Designing a nanobody against a Kocuria DivIVA domain-containing protein

The target is a DivIVA domain-containing protein from Kocuria, possibly just one domain of it.

Target sequence: MSTAADTPDAEGTTGAQAPQEGLGRVASRSWGYRVADVDALLLPLLGSGPGDDEPDDSVLPEPETLRTATFRRQRGGYIPAEVDAAIDRLEDRAAAAHARRRQAEDGPQAWDDGMDRRLEQIYGRLRRPSGHRFRAPSSASTRGYSARQVDELCETVLTEIDRQQAPDADMIRRAVFDPAYGQDVYEENQVDAFLDALVDLVLILD

Starting nanobody (VHH): EVQLVESGGGLVQAGGSLRLSCVASGIDFNSGALAWYRQPPGNERDWVATIIIKKTFYADSVKGRFTVSRDNAKNTLYLQMNSLEPEDTATYYCWDYEHRIWGQGTLVTVSS

Structure prediction before any mutation:
């Protein structure tokens, strides 16, 4: 039976706060997470000034740091379930922010030596006749994409370009093609690689 | 016949301006990706500027001084060159990425 190492302070209950804003305390004789340990992790992640209730993405630690955080116990400490839920939400935000940072570092570039080849390949493929934009799968039993549906997407992209409008990257990302076999079929990997390159191009046009 | 013809080059003093034109015949520039390149005397061809739809991109050496634009109704690509420097002396070429064709070039000479 551990004794409390901290000087007890009389604090008001926090149980009336919104679930995502405040952390509640366990009863004074019950074990919860040590307040100082939880605050040391969470306070630096709150906003950079008064009145800022959400952490800035730039101060979020690596998701692994949040996932592996541990807290000592304290009588009257924070309710562990509430702390764990707050950490889970911050971990999700940190993972999303980290993924966006990696994409910005590795994603579309303003201009580089490889862009000329990319433009030539994209335009060369878009202007091919329907049914001839991509190769067929290696065998008739290999699944591919419906060539008609892939060609329809390509024609939509060409129409937007001809109208001096940047194509819609979300439309391209969300395209779904029926599986097909045998005739009128495009090899999936070649189509997927092209659509990825096309999205990268479209993103620099915004 | 299919061809790109550049014009507007010439001799200009440093600090001056020129506007180059590239007119296409036998093809349409419509919505294509178009570029200007230049070849300084005795050197390899260098990228200058690209326009894709309405978005423009520039080499660092010309950024802020050169402006690429196009008029699809006239089937023409333009390069407005301001604050010209002797280092801008080159033969300027237009390039059509879609049709993979070069123009014949127009010479720009910037004197000190």
């Amino acid at each position: 039976m551990s004794t409390a190492a901290d000087t007890p302070d009389a604090e008001g209950t926090t149980g009336a706060q919104a679930p995502q804003e405040g952390l509640g305390r366990v009863a004074s004789r019950s074990w919860g997470y040590r307040v100082a340990d939880v605050d040391a992790l969470l306070l630096p992640l709150l906003g950079s000034g008064p009145g800022d209730d959400e952490p800035d993405d730039s101060v979020l630690p690596e998701p692994e740091t949040l996932r592996t955080a541990t807290f000592r116990r304290q009588r009257g400490g924070y309710i562990p379930a509430e702390v764990d839920a707050a950490i889970d939400r911050l971990e999700d935000r940190a993972a999303a922010a980290h993924a966006r940072r990696r994409q910005a570092e590795d994603g579309p570039q303003a201009w580089d030596d490889g862009m000329d080849r990319r433009l030539e390949q994209i335009y060369g493929r878009l202007r091919r006749p329907s049914g001839h934009r991509f190769r067929a799968p290696s065998s008739a039993s290999t699944r591919g994409y419906s060539a008609r549906q892939v060609d329809e997407l390509c024609e939509t992209v060409l129409t937007e370009i001809d109208r001096q409008q940047a194509p819609d990257a979300d439309m391209i990302r969300r395209a779904v093609f029926d599986p097909a076999y045998g005739q009128d079929v495009y090899e999936e990997n070649q189509v997927d690689a092209f659509l990825d390159a096309l999205v990268d191009l479209v993103l620099i046009l915004d | 016949e299919v061809q790109l013809v550049e014009s507007g080059g010439g001799l200009v003093q440093a600090g001056g301006s020129l506007r180059l034109s590239c007119v296409a015949s036998g093809i349409d520039f419509n919505s294509g990706a178009l570029a200007w390149y230049r070849q300084p005397p005795g050197n390899e061809r260098d990228w200058v500027a690209t326009i894709i739809i309405k978005k423009t991109f520039y080499a660092d050496s010309v950024k802020g001084r050169f402006t690429v634009s196009r008029d699809n109704a006239k089937n023409t690509l333009y390069l407005q060159m301001n604050s010209l420097e002797p280092e801008d002396t080159a033969t300027y070429y237009c390039w059509d990425y879609e049709h993979r064709i070069w123009g014949q070039g127009t010479l720009v000479t910037v004197s000190s």

The site is mostly helical. It offers hydrophobic side chains (W111, M115, L119, Y123, L158, I161, L201, I204, L205), charged ones (D112, D116, E120, R127, D162) and a loop from Q164 to A166. The binder starts with CDR1 near target Y123 and D162, CDR2 across much of the hydrophobic surface, and CDR3 along the stretch from D116 to R127. Numbering is sequential in each chain, without an antibody scheme. All structures and changes in binding here are computed predictions, not measurements.

The first candidate carries E98->Y in CDR3, where the glutamate touches target Y123 and forms a salt bridge with R127. The result is a large predicted gain, making this the best design so far. The tyrosine gives up the salt bridge but touches both residues and reaches target L158. Added nonpolar contact may help, as may removing a negative charge from a largely acidic site.

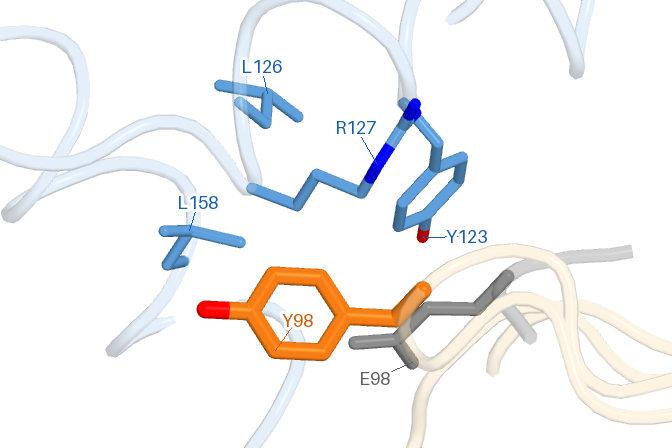
E98->Y, with the old side chain gray, the new one orange, and target Y123, L126, R127 and L158 blue. Each close-up shows one of several predicted models, with close polar atoms joined by dashes; the discussion ignores those that don't recur across predictions.

The next candidate combines I53->R in CDR2 with R100->N in CDR3. The isoleucine rests against target I161, Q164, Q165 and A166, while the arginine lies beside the like-charged target R127. This pair ranks far worse. No reliable binding arrangement emerges, so contacts cannot tell us which mutation is responsible.

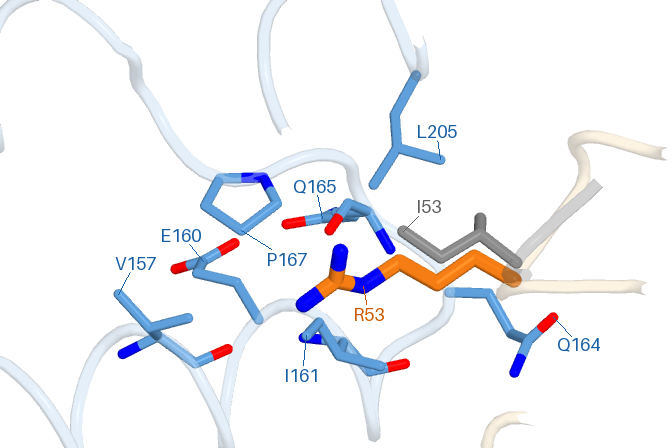
I53->R laid onto the earlier design's pose, near target I161, Q164, Q165 and L205.

I52->L moves a side-chain branch in CDR2, at a residue touching target L119 and L205. It scores below the best design so far. Leucine keeps both neighbors and adds target L201, so the contacts do not explain the loss. Perhaps the shape of isoleucine suits the local backbone better.

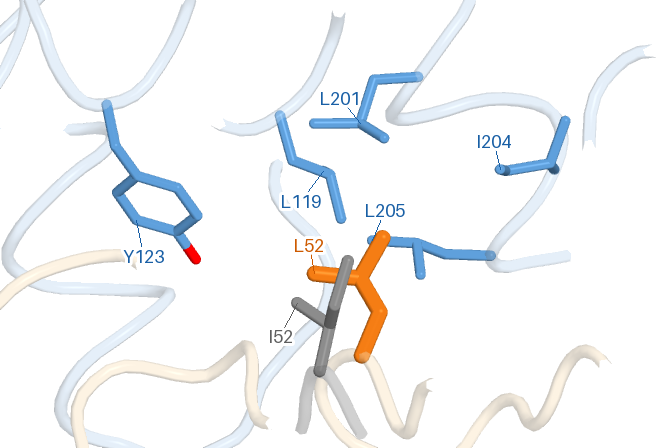
I52->L among target L119, Y123, L201, I204 and L205.

L34->M alters a CDR1 residue with no lasting contact with the target. The ranking is essentially unchanged, and the mutation is not adopted. Methionine also stays off the interface. Elsewhere, binder I52 reaches target I161 and binder R70 and N72 engage target Q164, without evident benefit.

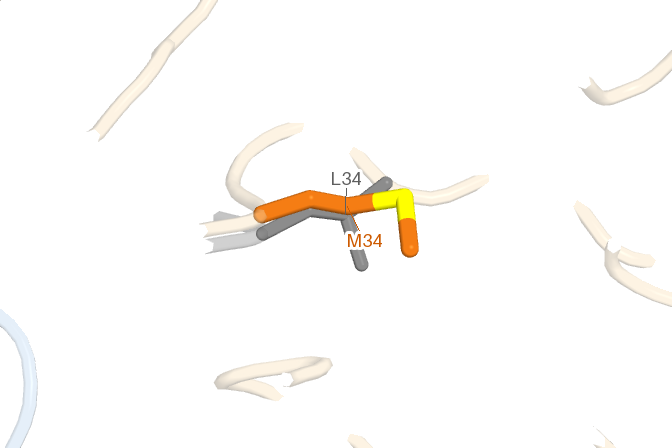
L34->M, with no target residue close enough to draw.

Y97->F and R100->G come together in CDR3. The tyrosine lies against target D116, L119, E120 and Y123, and the arginine against R127. The outcome is a large predicted loss, and the binder cannot be placed with confidence. Losing the hydroxyl or loosening the loop with glycine could matter, but the two are not separated.

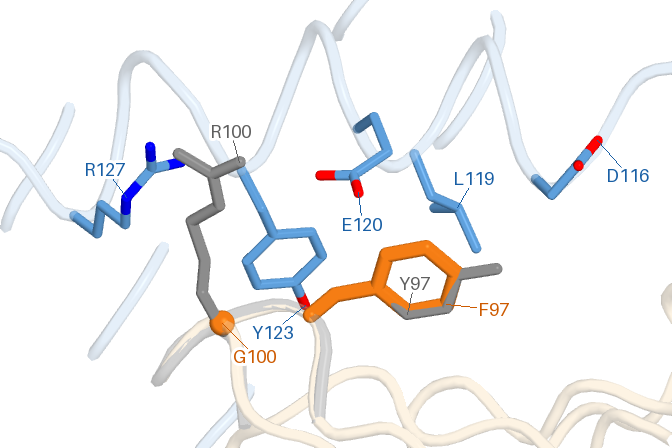
Y97->F and R100->G laid onto the earlier design's pose, with target D116, L119, E120, Y123 and R127.

Y97->R with R100->L replaces the same residues, again starting from their contacts along target D116 to R127. This candidate ranks about level with the best design so far and is set aside. Binder R97 forms salt bridges with target D116 and E120, touches L119 and Y123, and makes a backbone hydrogen bond to R127, which binder L100 also touches. The new charge pairs may only repay the cost of shedding water and losing the ring.

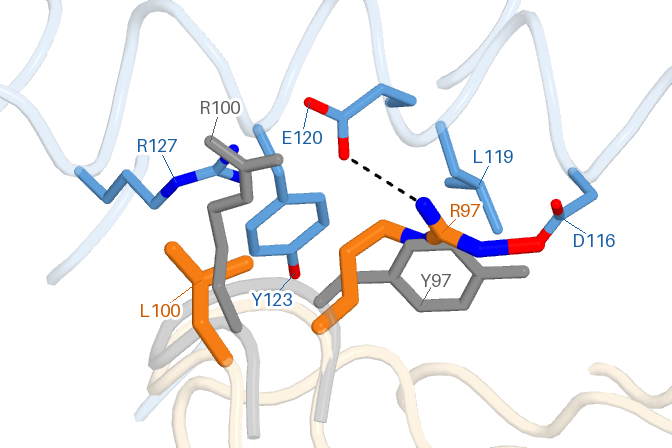
Y97->R and R100->L beside target D116, L119, E120, Y123 and R127.

I53->Q puts an amide where isoleucine meets target I161 and the loop from Q164 to A166. It is predicted to destabilize the complex greatly. The binder shifts, and glutamine touches only target Q164. This suggests that a nonpolar side chain here helps seat the binder.

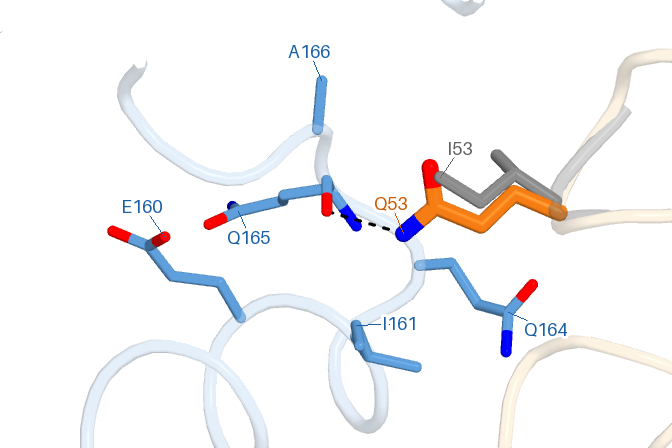
I53->Q near target I161, Q164, Q165 and A166, with the old binder laid onto the new pose.

Another candidate pairs I53->N, at that same contact with target I161 and the loop, with F57->I, whose CDR2 ring touches target W111, M115 and I204. It scores far below the best design so far. There is no dependable model of the complex. The loss fits a nonpolar preference at binder position 53, although removing the ring may contribute.

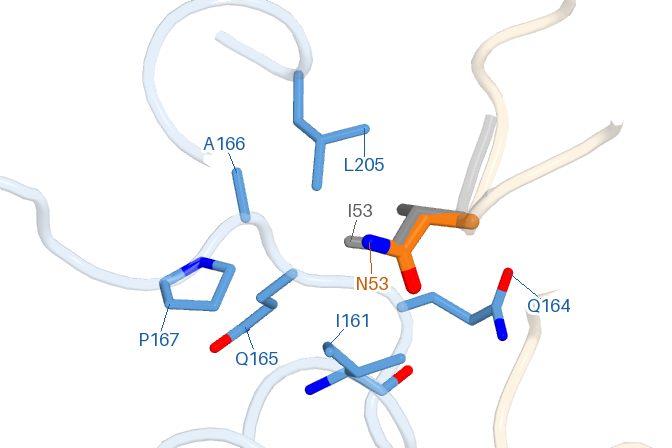
I53->N laid onto the earlier design's pose, near target I161, Q164, A166 and L205.

F29->Y is tried with L34->M, both at CDR1 positions that make no persistent target contact. The candidate ranks better, and both mutations join Y98 in the best design so far. Neither new residue settles against the target, but binder I52, F57 and R70 gain contacts with target I161, D112 and Q164, respectively. Since L34->M alone is neutral, Y29 seems to matter, by itself or with M34, perhaps by adjusting the loop.

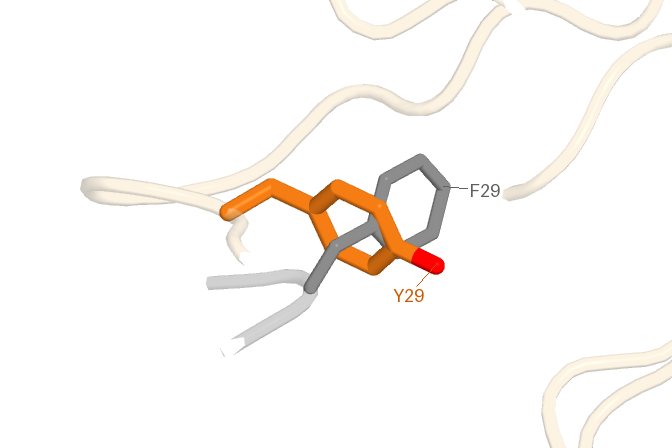
F29->Y, with no target residue within drawing distance.

Y98->S and R100->Y return us to CDR3. Binder Y98 touches target Y123, R127 and L158, with a backbone hydrogen bond to R127. Binder R100 now forms a salt bridge with target E120 while remaining near R127. The pair is predicted to stabilize the complex and is carried forward. Serine hydrogen bonds to target D162 and the new tyrosine lies against R127, while binder W95 loses contact with E120. Relief of charge repulsion and the new hydrogen bond are both plausible causes. Evidently a ring at position 98 is dispensable in this setting.

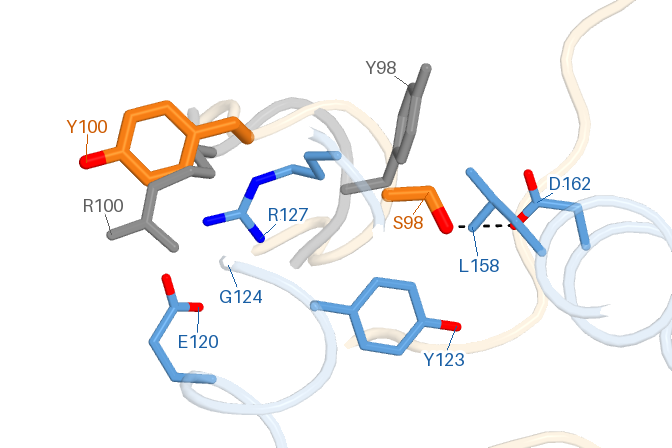
Y98->S and R100->Y with target E120, Y123, R127, L158 and D162.

G32->N adds a side chain to a CDR1 glycine whose backbone hydrogen bonds to target D162. A large predicted loss follows. Asparagine bonds to the backbone of target I161 and D162 and touches Q164, but binder I52 loses target L201 and binder I53 loses L205. Making room for the side chain may disturb the neighboring hydrophobic fit.

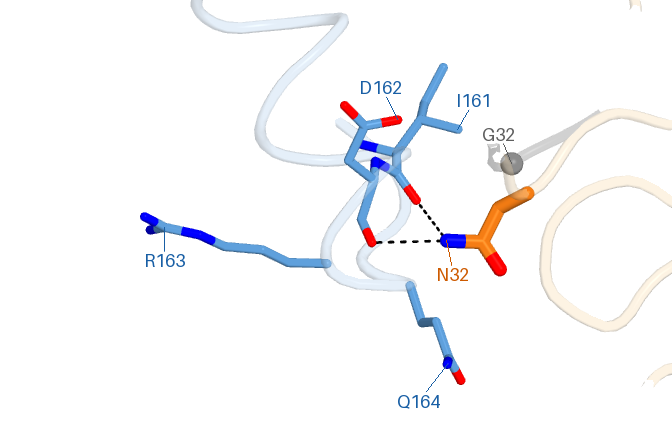
G32->N near target I161, D162, R163 and Q164, with the old binder laid onto the new pose.

Next come S31->Y and F57->T. The CDR1 serine makes a backbone hydrogen bond to target Q164, and the phenylalanine covers target W111, D112, M115 and I204. The candidate ranks worse. Tyrosine keeps the backbone bond, but threonine no longer reaches W111 or I204, and binder N30 and G32 lose target D162. Either reduced hydrophobic cover or a disturbed CDR1 could be the cause.

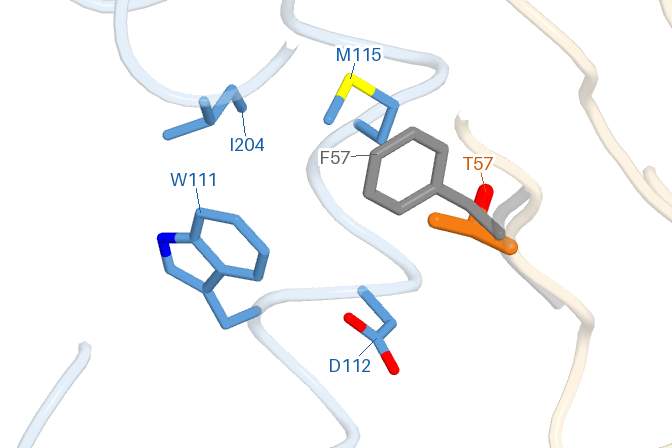
F57->T beside target W111, D112, M115 and I204.

S31->R changes only that serine, with its backbone bond to target Q164. It scores below the best design so far. Arginine merely grazes target D162 and Q164, the bond disappears, and binder N30 loses contact with D162. A nearby acid does not guarantee a salt bridge, and a small residue may fit this loop better.

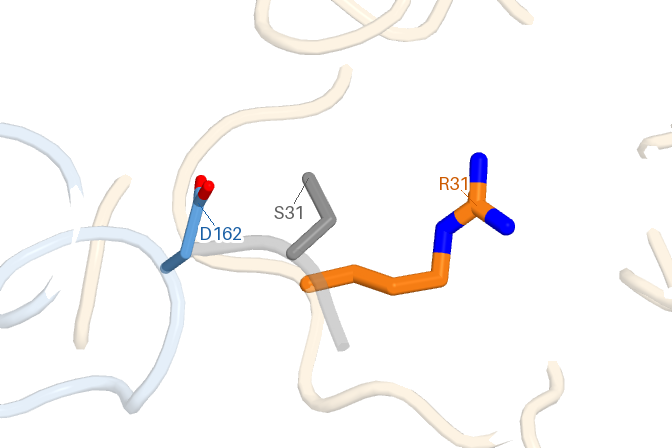
S31->R near target D162.

G32->F with F57->M replaces the glycine bonded to target D162 and the ring spanning target W111, D112, M115 and I204. The pair ranks far worse. The binder moves, with F32 meeting target L119, Y123 and I161, M57 keeping only W111, and binder A33 losing Y123. Crowding at position 32 would agree with the asparagine result, though methionine may share the blame.

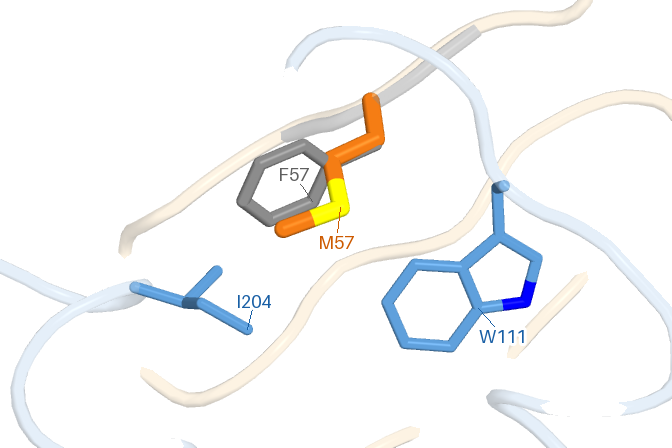
F57->M near target W111 and I204, with the old binder laid onto the new pose.

I53->Q is now combined with S98->H. Here the isoleucine touches target I161, Q164, A166 and L205, and the serine hydrogen bonds to D162. The predicted loss is large. Histidine keeps a bond to target D162 and adds Y123 and L158. Glutamine touches target Q164 and bonds to the backbone of Q165, but gives up the nonpolar contacts. Binder Y58 and K63 also lose target D112. Given its earlier result alone, I53->Q is the likelier cause.

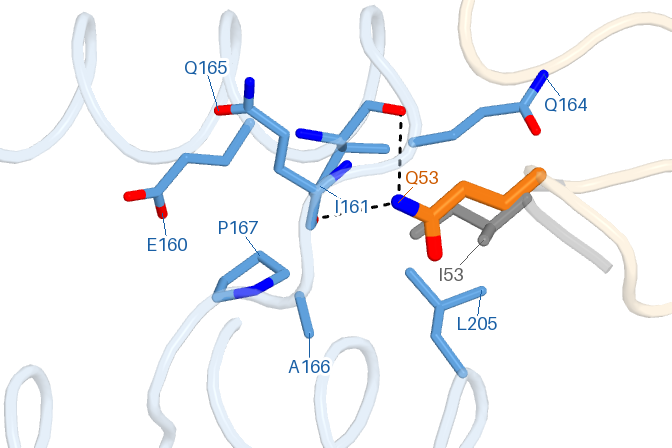
I53->Q among target I161, Q164, Q165, A166 and L205.

A33->I enlarges a CDR1 residue resting on target Y123. It scores far below the best design so far. Isoleucine adds target L119 and I161, but binder N30 and G32 lose D162 and binder I52 loses I161. The extra bulk probably wins its contacts by displacing its neighbors.

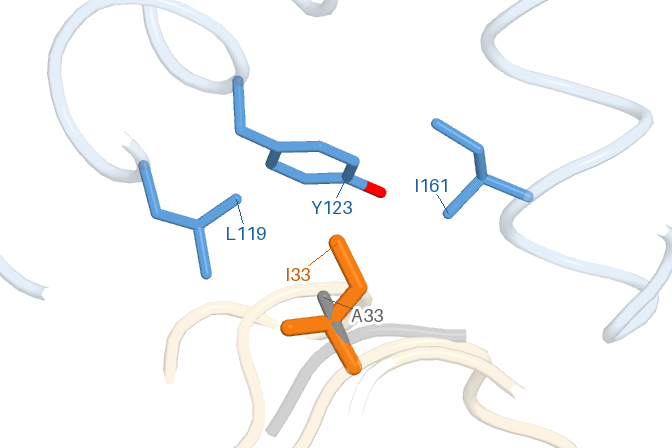
A33->I with target L119, Y123 and I161.

The best design overall carries F29->Y, L34->M, E98->S and R100->Y relative to the start. It ranks far better than the starting nanobody, and its interface is predicted with confidence.

Final sequence: EVQLVESGGGLVQAGGSLRLSCVASGIDYNSGAMAWYRQPPGNERDWVATIIIKKTFYADSVKGRFTVSRDNAKNTLYLQMNSLEPEDTATYYCWDYSHYIWGQGTLVTVSS

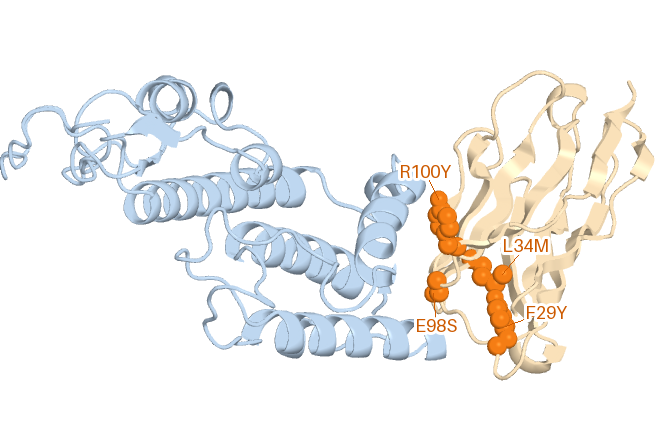
The final complex, with the target pale blue, the binder pale orange and the side chains that differ from the start as orange spheres.

Against this target, the predictions favor a hydrophobic CDR2. Binder I52 and I53 together cover target L119, I161, L201 and L205, and even leucine at 52 ranks worse. The binder's F57 ring covers target W111, M115 and I204 and seems worth keeping, although it is only replaced alongside other mutations. In CDR1 they favor small residues: S31 and G32 make backbone bonds to target Q164 and D162, and A33 sits against Y123. Binder Y29 with M34 appears to help indirectly.

In CDR3, the favored combination is Y97 along target L119, E120 and Y123, an uncharged S98 bonding to D162, and Y100 against R127. The predictions argue against polar or charged residues at binder position 53, bulk at 31 through 33, and glutamate at 98. New contacts alone are a poor guide, especially when they come at the expense of those the neighboring residues already make.